Substitutions in a minibinder against a DUF2383 protein

The target is a DUF2383 domain-containing protein from Archangiaceae.

Target sequence: MSRSMFDDLDVSQASAMGAADSRTLRFAAHALTEADLQGLLRYQEAFLAHVEQARPGEPHALTTAHELGLKASGLAVKVVELGNSMLRAYAGQRWTARRLRTRLAELEQQADATAAEKAGRARDELHRIEDLEPLARRYGQEAIDLLNQHEEQLVALHTRMQKALTRA

Starting binder sequence: SPVEELQELLNELIEVLKEGKIIGDIDEEKLKKVLEKLQEFSERYMTSFPSRLKIQSGLTKEAKKAFVDYENLSNIYLQ

Structure prediction before any mutation:
């Protein structure tokens, strides 16, 4: 049975100065399990269910949603915090790549020289954004491979989270 | 205050993003500089999810959207 990547969270609390968090580096030493991912998904779904039903601006909605998410996850607080950071980084990068790919297609349909120049820069940026090697170095290739298997779900939850957190 | 400091940094990000309009047009050096400032702020004041949510809830609506932009972009350009 694989160890959870969260089993060795007794890490230094001092962060590397402008580099990867020491907890993140230790986090990458072990593979993310399917069980951990399912707990993180339960967190996000319970969090979103509460916030989406609350009135915009409700003063305790986010705190309550967090508590409900933690309960639904069955995971320790530190595990949820580190796991959510990993999921946000992954889903945010995939979301951004999808948005840029759509914009590139639009630019490629335009005939003018300005659109062609913008398309060239967009292609270069898309190449960088679609490269998951830095995420794999940070979190471990096996974790990224598992997240890739759930990309559509993770991006959909990310989109809902963005909407929920930006409501006035 | 942390909320006011974050608001100012996010206003700077908004200005950088307005210049580019899309990711492919953004001045990467300006973007990296503001993202670095936001990351340093986050590491200082947003060390837990509750602290992050508390500060984030205090932002104007426009700044909340810019904070989402920061989160989507930071791991790409600060690698």
């Amino acid at each position: 049975m694989s160890r959870s990547m969260f089993d060795d969270l007794d890490v230094s609390q001092a962060s590397a100065m402008g580099a990867a968090d020491s907890r993140t580096l230790r986090f990458a030493a072990h593979a993310l399990t399917e069980a951990d991912l399912q707990g993180l998904l339960r967190y996000q779904e319970a969090f979103l269910a509460h916030v989406e039903q609350a009135r915009p601006g409700e003063p305790h909605a986010l705190t309550t949603a967090h508590e409900l998410g933690l309960k639904a996850s069955g995971l320790a607080v530190k595990v949820v915090e580190l796991g959510n950071s990993m999921l946000r980084a992954y889903a945010g990068q995939r979301w951004t790549a999808r948005r840029l790919r759509t914009r590139l297609a639009e630019l490629e349909q335009q005939a003018d020289a300005t659109a062609a120049e913008k398309a060239g820069r967009a292609r270069d940026e898309l190449h960088r954004i679609e490269d998951l090697e830095p995420l794999a170095r940070r979190y471990g290739q096996e974790a990224i491979d598992l997240l890739n298997q759930h990309e559509e779900q993770l991006v959909a939850l990310h989109t809902r989270m963005q909407k929920a957190l930006t409501r006035a | 205050s942390p909320v006011e400091e974050l608001q100012e940094l996010l206003n700077e990000l908004i200005e950088v993003l307005k210049e580019g309009k899309i990711i492919g047009d953004i001045d990467e050096e300006k973007l990296k500089k503001v993202l670095e400032k936001l990351q340093e702020f986050s590491e200082r004041y947003m060390t837990s999810f509750p602290s992050r949510l508390k500060i984030q809830s205090g932002l104007t609506k426009e700044a909340k959207k810019a904070f989402v932009d920061y989160e989507n972009l930071s791991n790409i350009y600060l690698q």

Every structure and every verdict on binding here comes from computation rather than measurement.

Trial 1 makes the substitution R52A in the starting binder, which serves as the reference until a variant scores above it. R52, in helix 3, lies close to another positive side chain, target R88. The result is a large predicted loss. The variant cannot be placed reliably on the target. Removing a repulsion might be expected to help, so the contacts do not explain this outcome.

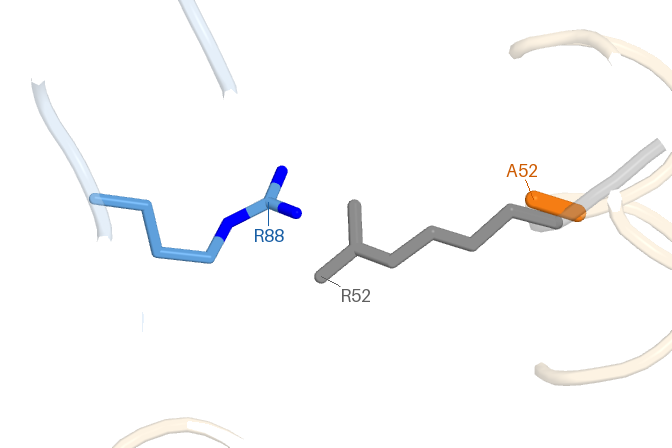
R52A beside target R88, with the old side chain in gray, the new one in orange and the target in blue. Here and below, any dashes link polar atoms that lie close in one sampled model; only those that persist from model to model count as bonds in the text.

Trial 2 tests L73E in helix 4, where the leucine only grazes target T96. The variant scores level with the reference and is set aside. E73 forms a salt bridge with target R99 and meets target F6 and M17, but the binder shifts, and its I22 and D25 lose their contacts with target R103, K118 and R121. One set of interactions seems to be traded for another.

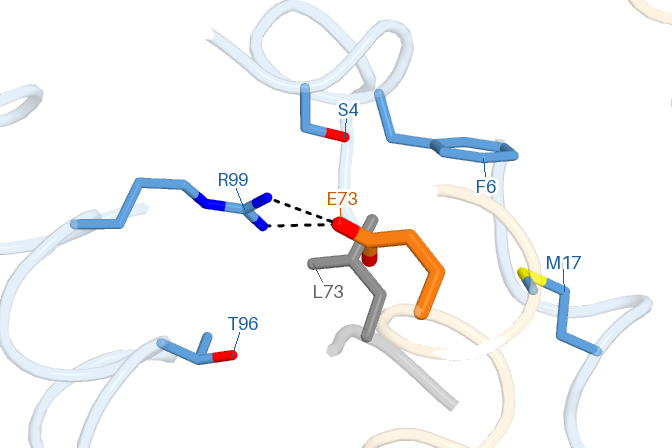
L73E with target F6, M17, T96 and R99.

Trial 3 introduces F49L in helix 3, where the phenylalanine rests against target Y43 and H66. The predicted gain is large, and this variant becomes the reference. L49 lies against target H66, V80, E81 and N84, and its backbone forms a hydrogen bond with E81. Binder L53 also reaches target H66. Removing the bulky ring probably lets this part of the helix settle closer, which may matter more than the leucine itself.

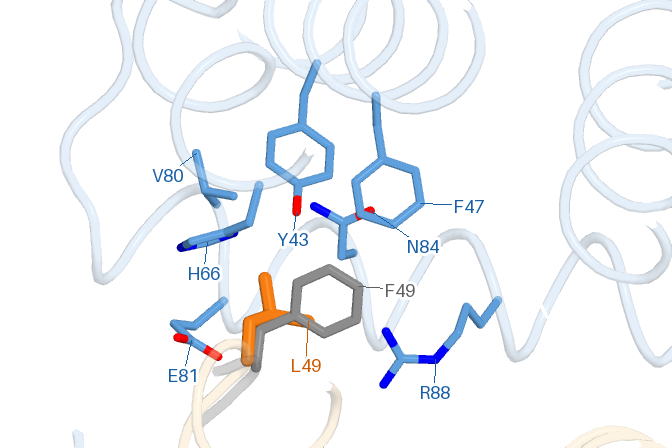
F49L with target Y43, H66, V80, E81 and N84.

Trial 4 combines G24M and L53Y. The loop residue G24 lightly brushes target R121, A122 and E125, while L53 in helix 3 sits against target F47, L62 and H66. The pair scores above the reference, and both substitutions are carried forward. M24 lies along target K118, R121 and A122, and Y53 adds target L165 to the leucine's partners. Both larger side chains plausibly fill spare room, though neither can be credited alone.

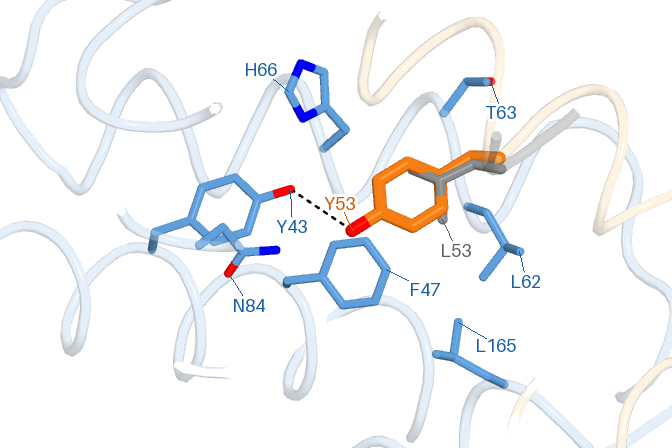
L53Y with target Y43, F47, L62, H66 and L165.

Trial 5 pairs E28W with S48G. E28, in helix 2, forms a salt bridge with target R128, and the loop residue S48 just reaches target E81. The predicted effect is negative, so the reference stands. W28 finds no lasting partner, G48 remains marginal, and the contacts of binder M24 with target K118 and binder R52 with target R88 loosen. The cost could come from a poorly accommodated tryptophan, a more flexible loop, or both.

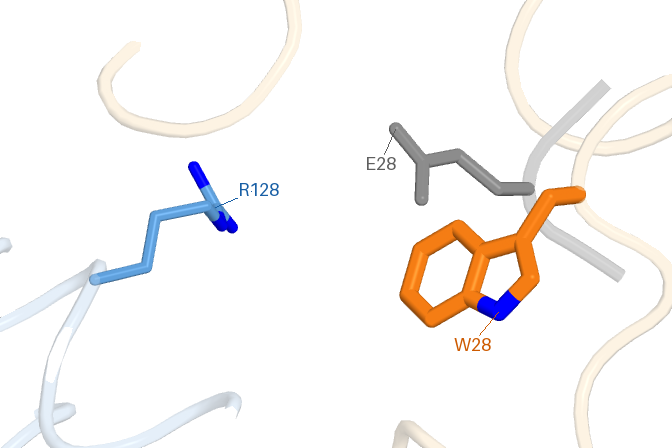
E28W beside target R128.

Trial 6 makes R52D and K61A. R52 leans against target R88 despite their shared charge, and K61 in helix 4 has only a glancing contact with target T166. This variant scores far below the reference and is dropped. No dependable bound arrangement emerges, although aspartate could in principle pair with target R88. Since R52A alone has a similar effect, losing the arginine is the likelier cause.

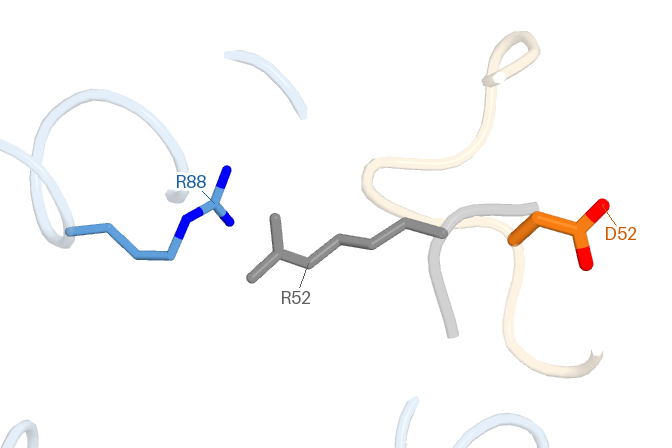
R52D beside target R88, with the variant laid onto the pose of the reference.

Trial 7 brings in I22E and Q56T. The loop residue I22 rests against target R103, while Q56 in helix 3 skims target L165. A predicted gain makes this the new reference. E22 forms salt bridges with target R103 and K118, whereas T56 only grazes target L62. Placing an acid between basic side chains is the likely benefit, though the two substitutions are not tested separately.

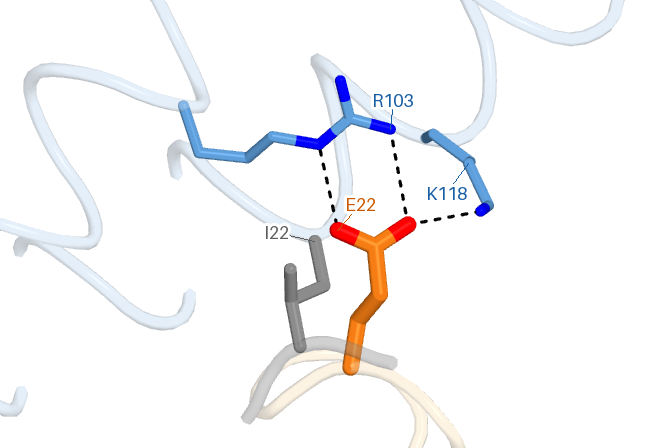
I22E with target R103 and K118.

Trial 8 tests E28Y with L49S. E28 pairs with target R128, and L49 contacts target H66, V80, E81 and N84. The prediction hardly moves, and neither substitution is kept. Y28 hydrogen-bonds to target E125, perhaps making up for the lost salt bridge. S49 keeps the contact with target H66 and the backbone bond to target E81, and adds a side-chain bond to E81. Position 49 may therefore not need a hydrophobic residue.

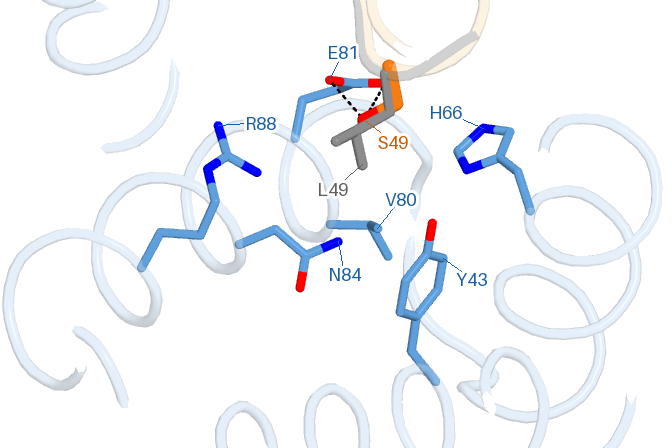
L49S with target H66, V80, E81 and N84.

Trial 9 changes helix 4 with K64L and Y77R. K64 touches target T166 and hydrogen-bonds to the backbone of target A168. Y77 lies against target E125 and R128, with a hydrogen bond to E125. The predicted effect is strongly negative, and the pair is discarded. The model finds no trustworthy placement for the binder. Target R128 may repel the new arginine, and leucine cannot make the lysine's hydrogen bond, so either substitution could be responsible.

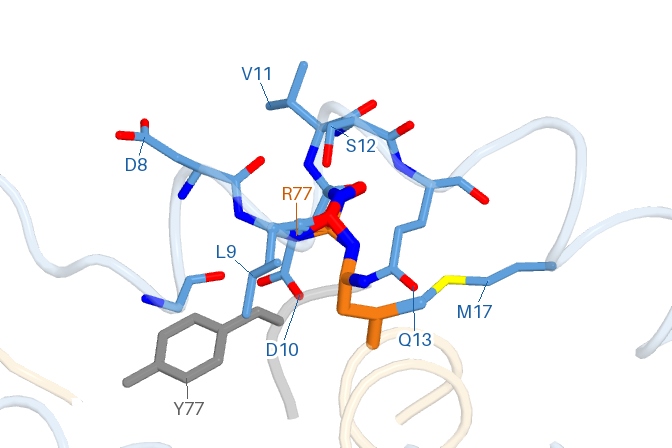
Y77R with target F6, the stretch from D8 to Q13, and M17.

Trial 10 makes L78I near the binder's C terminus, where the leucine has no persistent contact with the target. The predicted effect is neutral, leaving the reference in place. I78 likewise finds no partner, which probably explains the indifference. A hydrogen bond appears between binder N75 and target R138 without evident benefit.

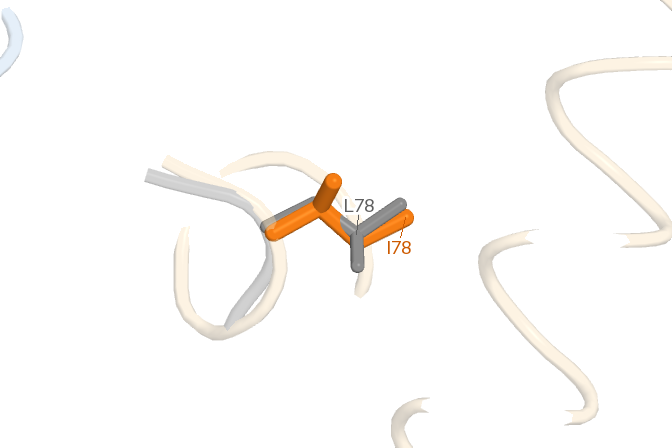
L78I, with no target residue near enough to be drawn.

Trial 11 joins L49M to E71D. L49 occupies the patch around target H66 and E81, and E71 in helix 4 forms a salt bridge with target R88. There is neither a predicted gain nor a loss, and the reference is retained. M49 keeps the leucine's contacts and adds target Y43, while D71 preserves the salt bridge. Both replacements appear to do much the same job as the originals.

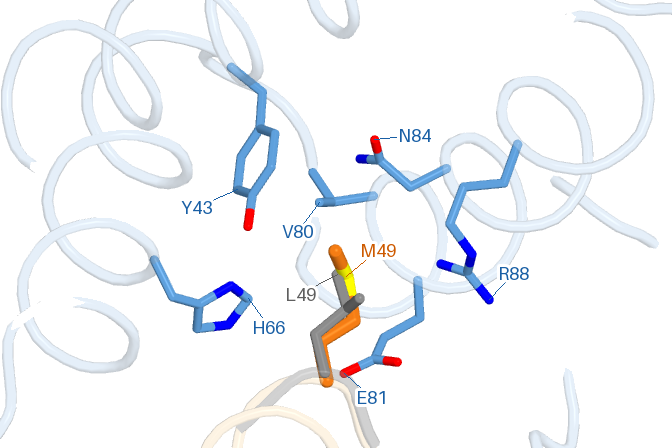
L49M with target Y43, H66, V80, E81 and N84.

Trial 12 introduces Y53H and K65R. Y53 hydrogen-bonds to target Y43 and nestles among target F47, L62, H66 and L165, while K65 in helix 4 touches target T166. The variant scores about even with the reference and is not adopted. R65 keeps the lysine's contact, but H53 retains only target F47 and L62. This suggests that the tyrosine's other contacts are dispensable, unless R65 offsets their loss.

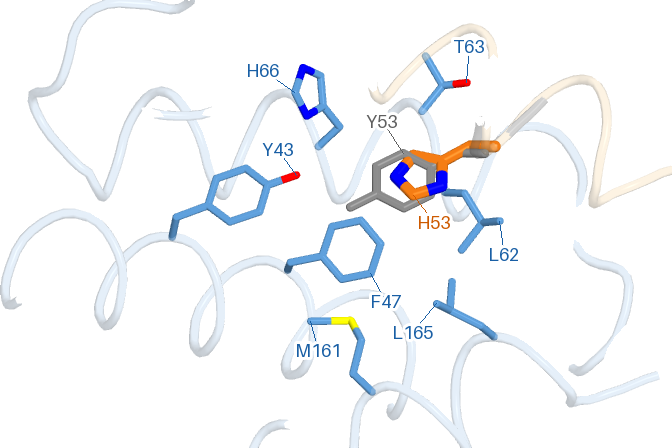
Y53H with target Y43, F47, L62, H66 and L165.

Trial 13 tests L49I, replacing the leucine that lies against target H66, V80, E81 and N84. Predicted binding is essentially unchanged, so leucine stays. I49 keeps the same partners and the backbone bond to target E81, while small gains and losses occur elsewhere. The site seems indifferent to where the side chain branches.

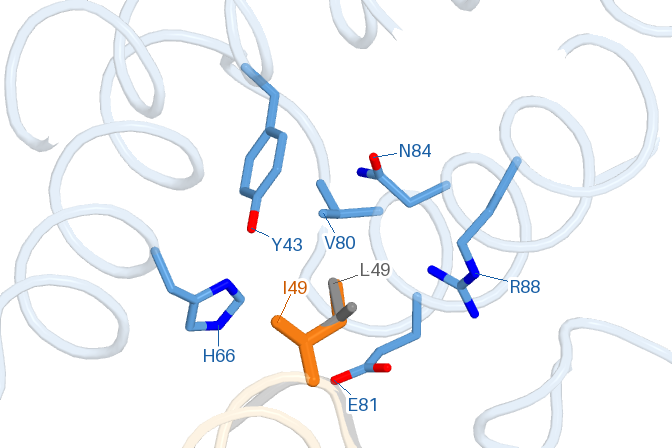
L49I with target H66, V80, E81 and N84.

Trial 14 combines E22P and S48M. E22 forms salt bridges with target R103 and K118, and S48 sits at the edge of target E81. The outcome is a predicted loss, and the reference holds. P22 touches target R103 but can form no salt bridge, while M48 settles against target E81. The missing charge is a plausible cause, although proline's rigid backbone or the loss of the serine may contribute.

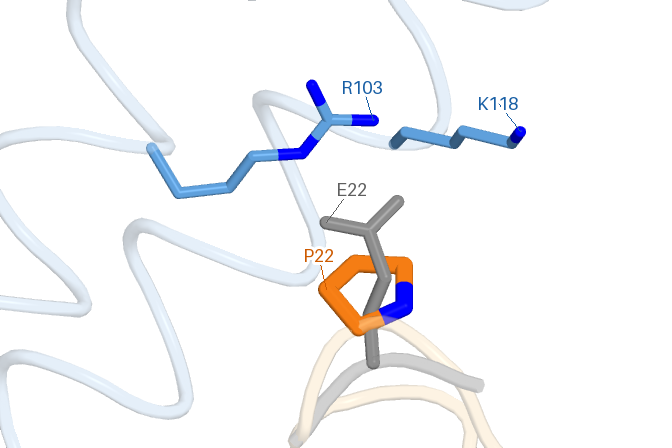
E22P with target R103 and K118.

Trial 15 makes L49D, again at the leucine that contacts target H66, V80, E81 and N84. The variant scores on a par with the reference and is not kept. D49 comes close to the like charge of target E81, but retains the backbone bond to it and gains a hydrogen bond to target N84 and a salt bridge with target R88. These polar interactions may balance the repulsion and the reduced nonpolar contact.

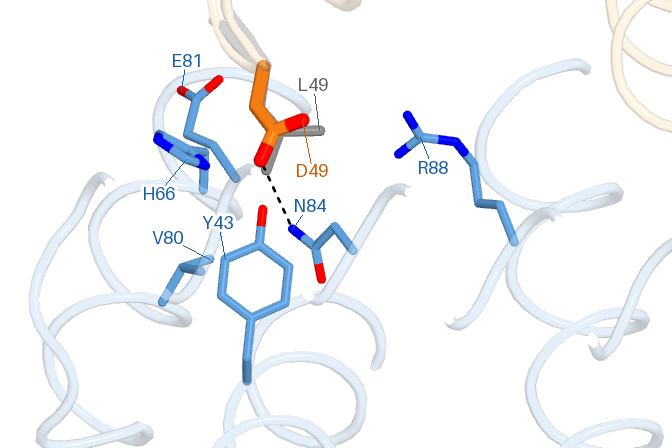
L49D with target H66, E81, N84 and R88.

Trial 16 tests E22D, shortening the side chain that pairs with target R103 and K118. The predicted effect is negligible, and glutamate remains. D22 makes both salt bridges, which suggests that charge matters more than length here.

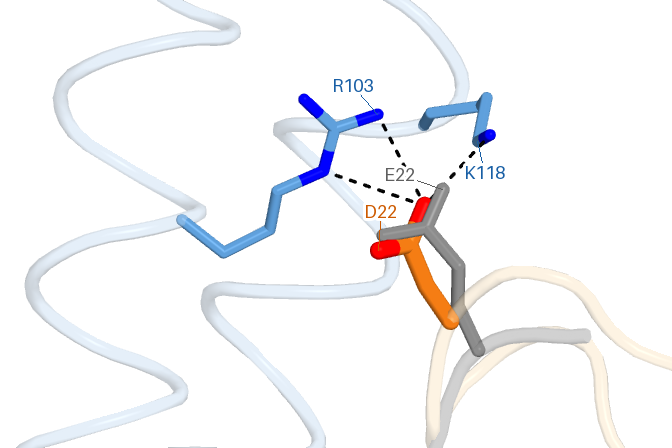
E22D with target R103 and K118.

The best design overall is the reference established in trial 7. It carries I22E, G24M, F49L, L53Y and Q56T, scores far above the starting binder, and has a confidently predicted interface.

Final binder sequence: SPVEELQELLNELIEVLKEGKEIMDIDEEKLKKVLEKLQEFSERYMTSLPSRYKITSGLTKEAKKAFVDYENLSNIYLQ

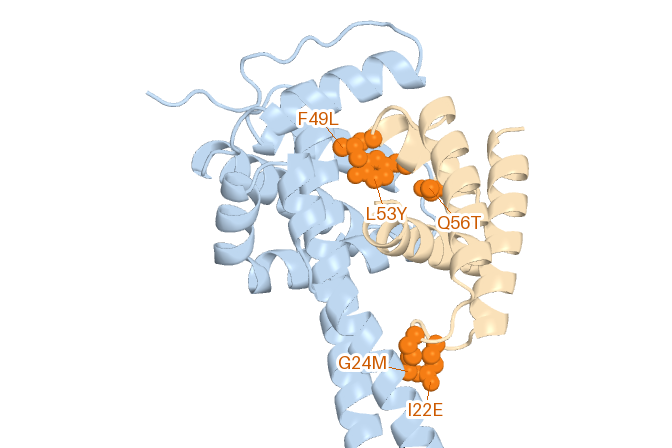
The final complex, with the target in pale blue, the binder in pale orange and the side chains that differ from the start as orange spheres.

Against this target, the predictions favor an acidic residue at binder position 22, facing target R103 and K118. They also favor methionine at 24, against target R121 and A122, together with an aromatic residue at 53, against target F47 and L62. Position 49 does best with a side chain less bulky than phenylalanine that lets the backbone bond to target E81. Leucine, isoleucine and aspartate serve about equally, as do methionine and serine in paired substitutions.

Helix 4 supplies much of the remaining modelled interface. Binder K64 and Y77 provide hydrogen bonds, and an acid at 71 pairs with target R88. The polar N72 and hydrophobic I76 of the binder, both untested, lie against target W95 and I129 respectively. The predictions favor keeping binder R52, even beside a like charge, and they disfavor combining K64L with Y77R. Tryptophan at 28, proline at 22 and replacements of binder S48 also warrant caution, though each appears only in a pair whose predicted loss cannot be assigned to one substitution.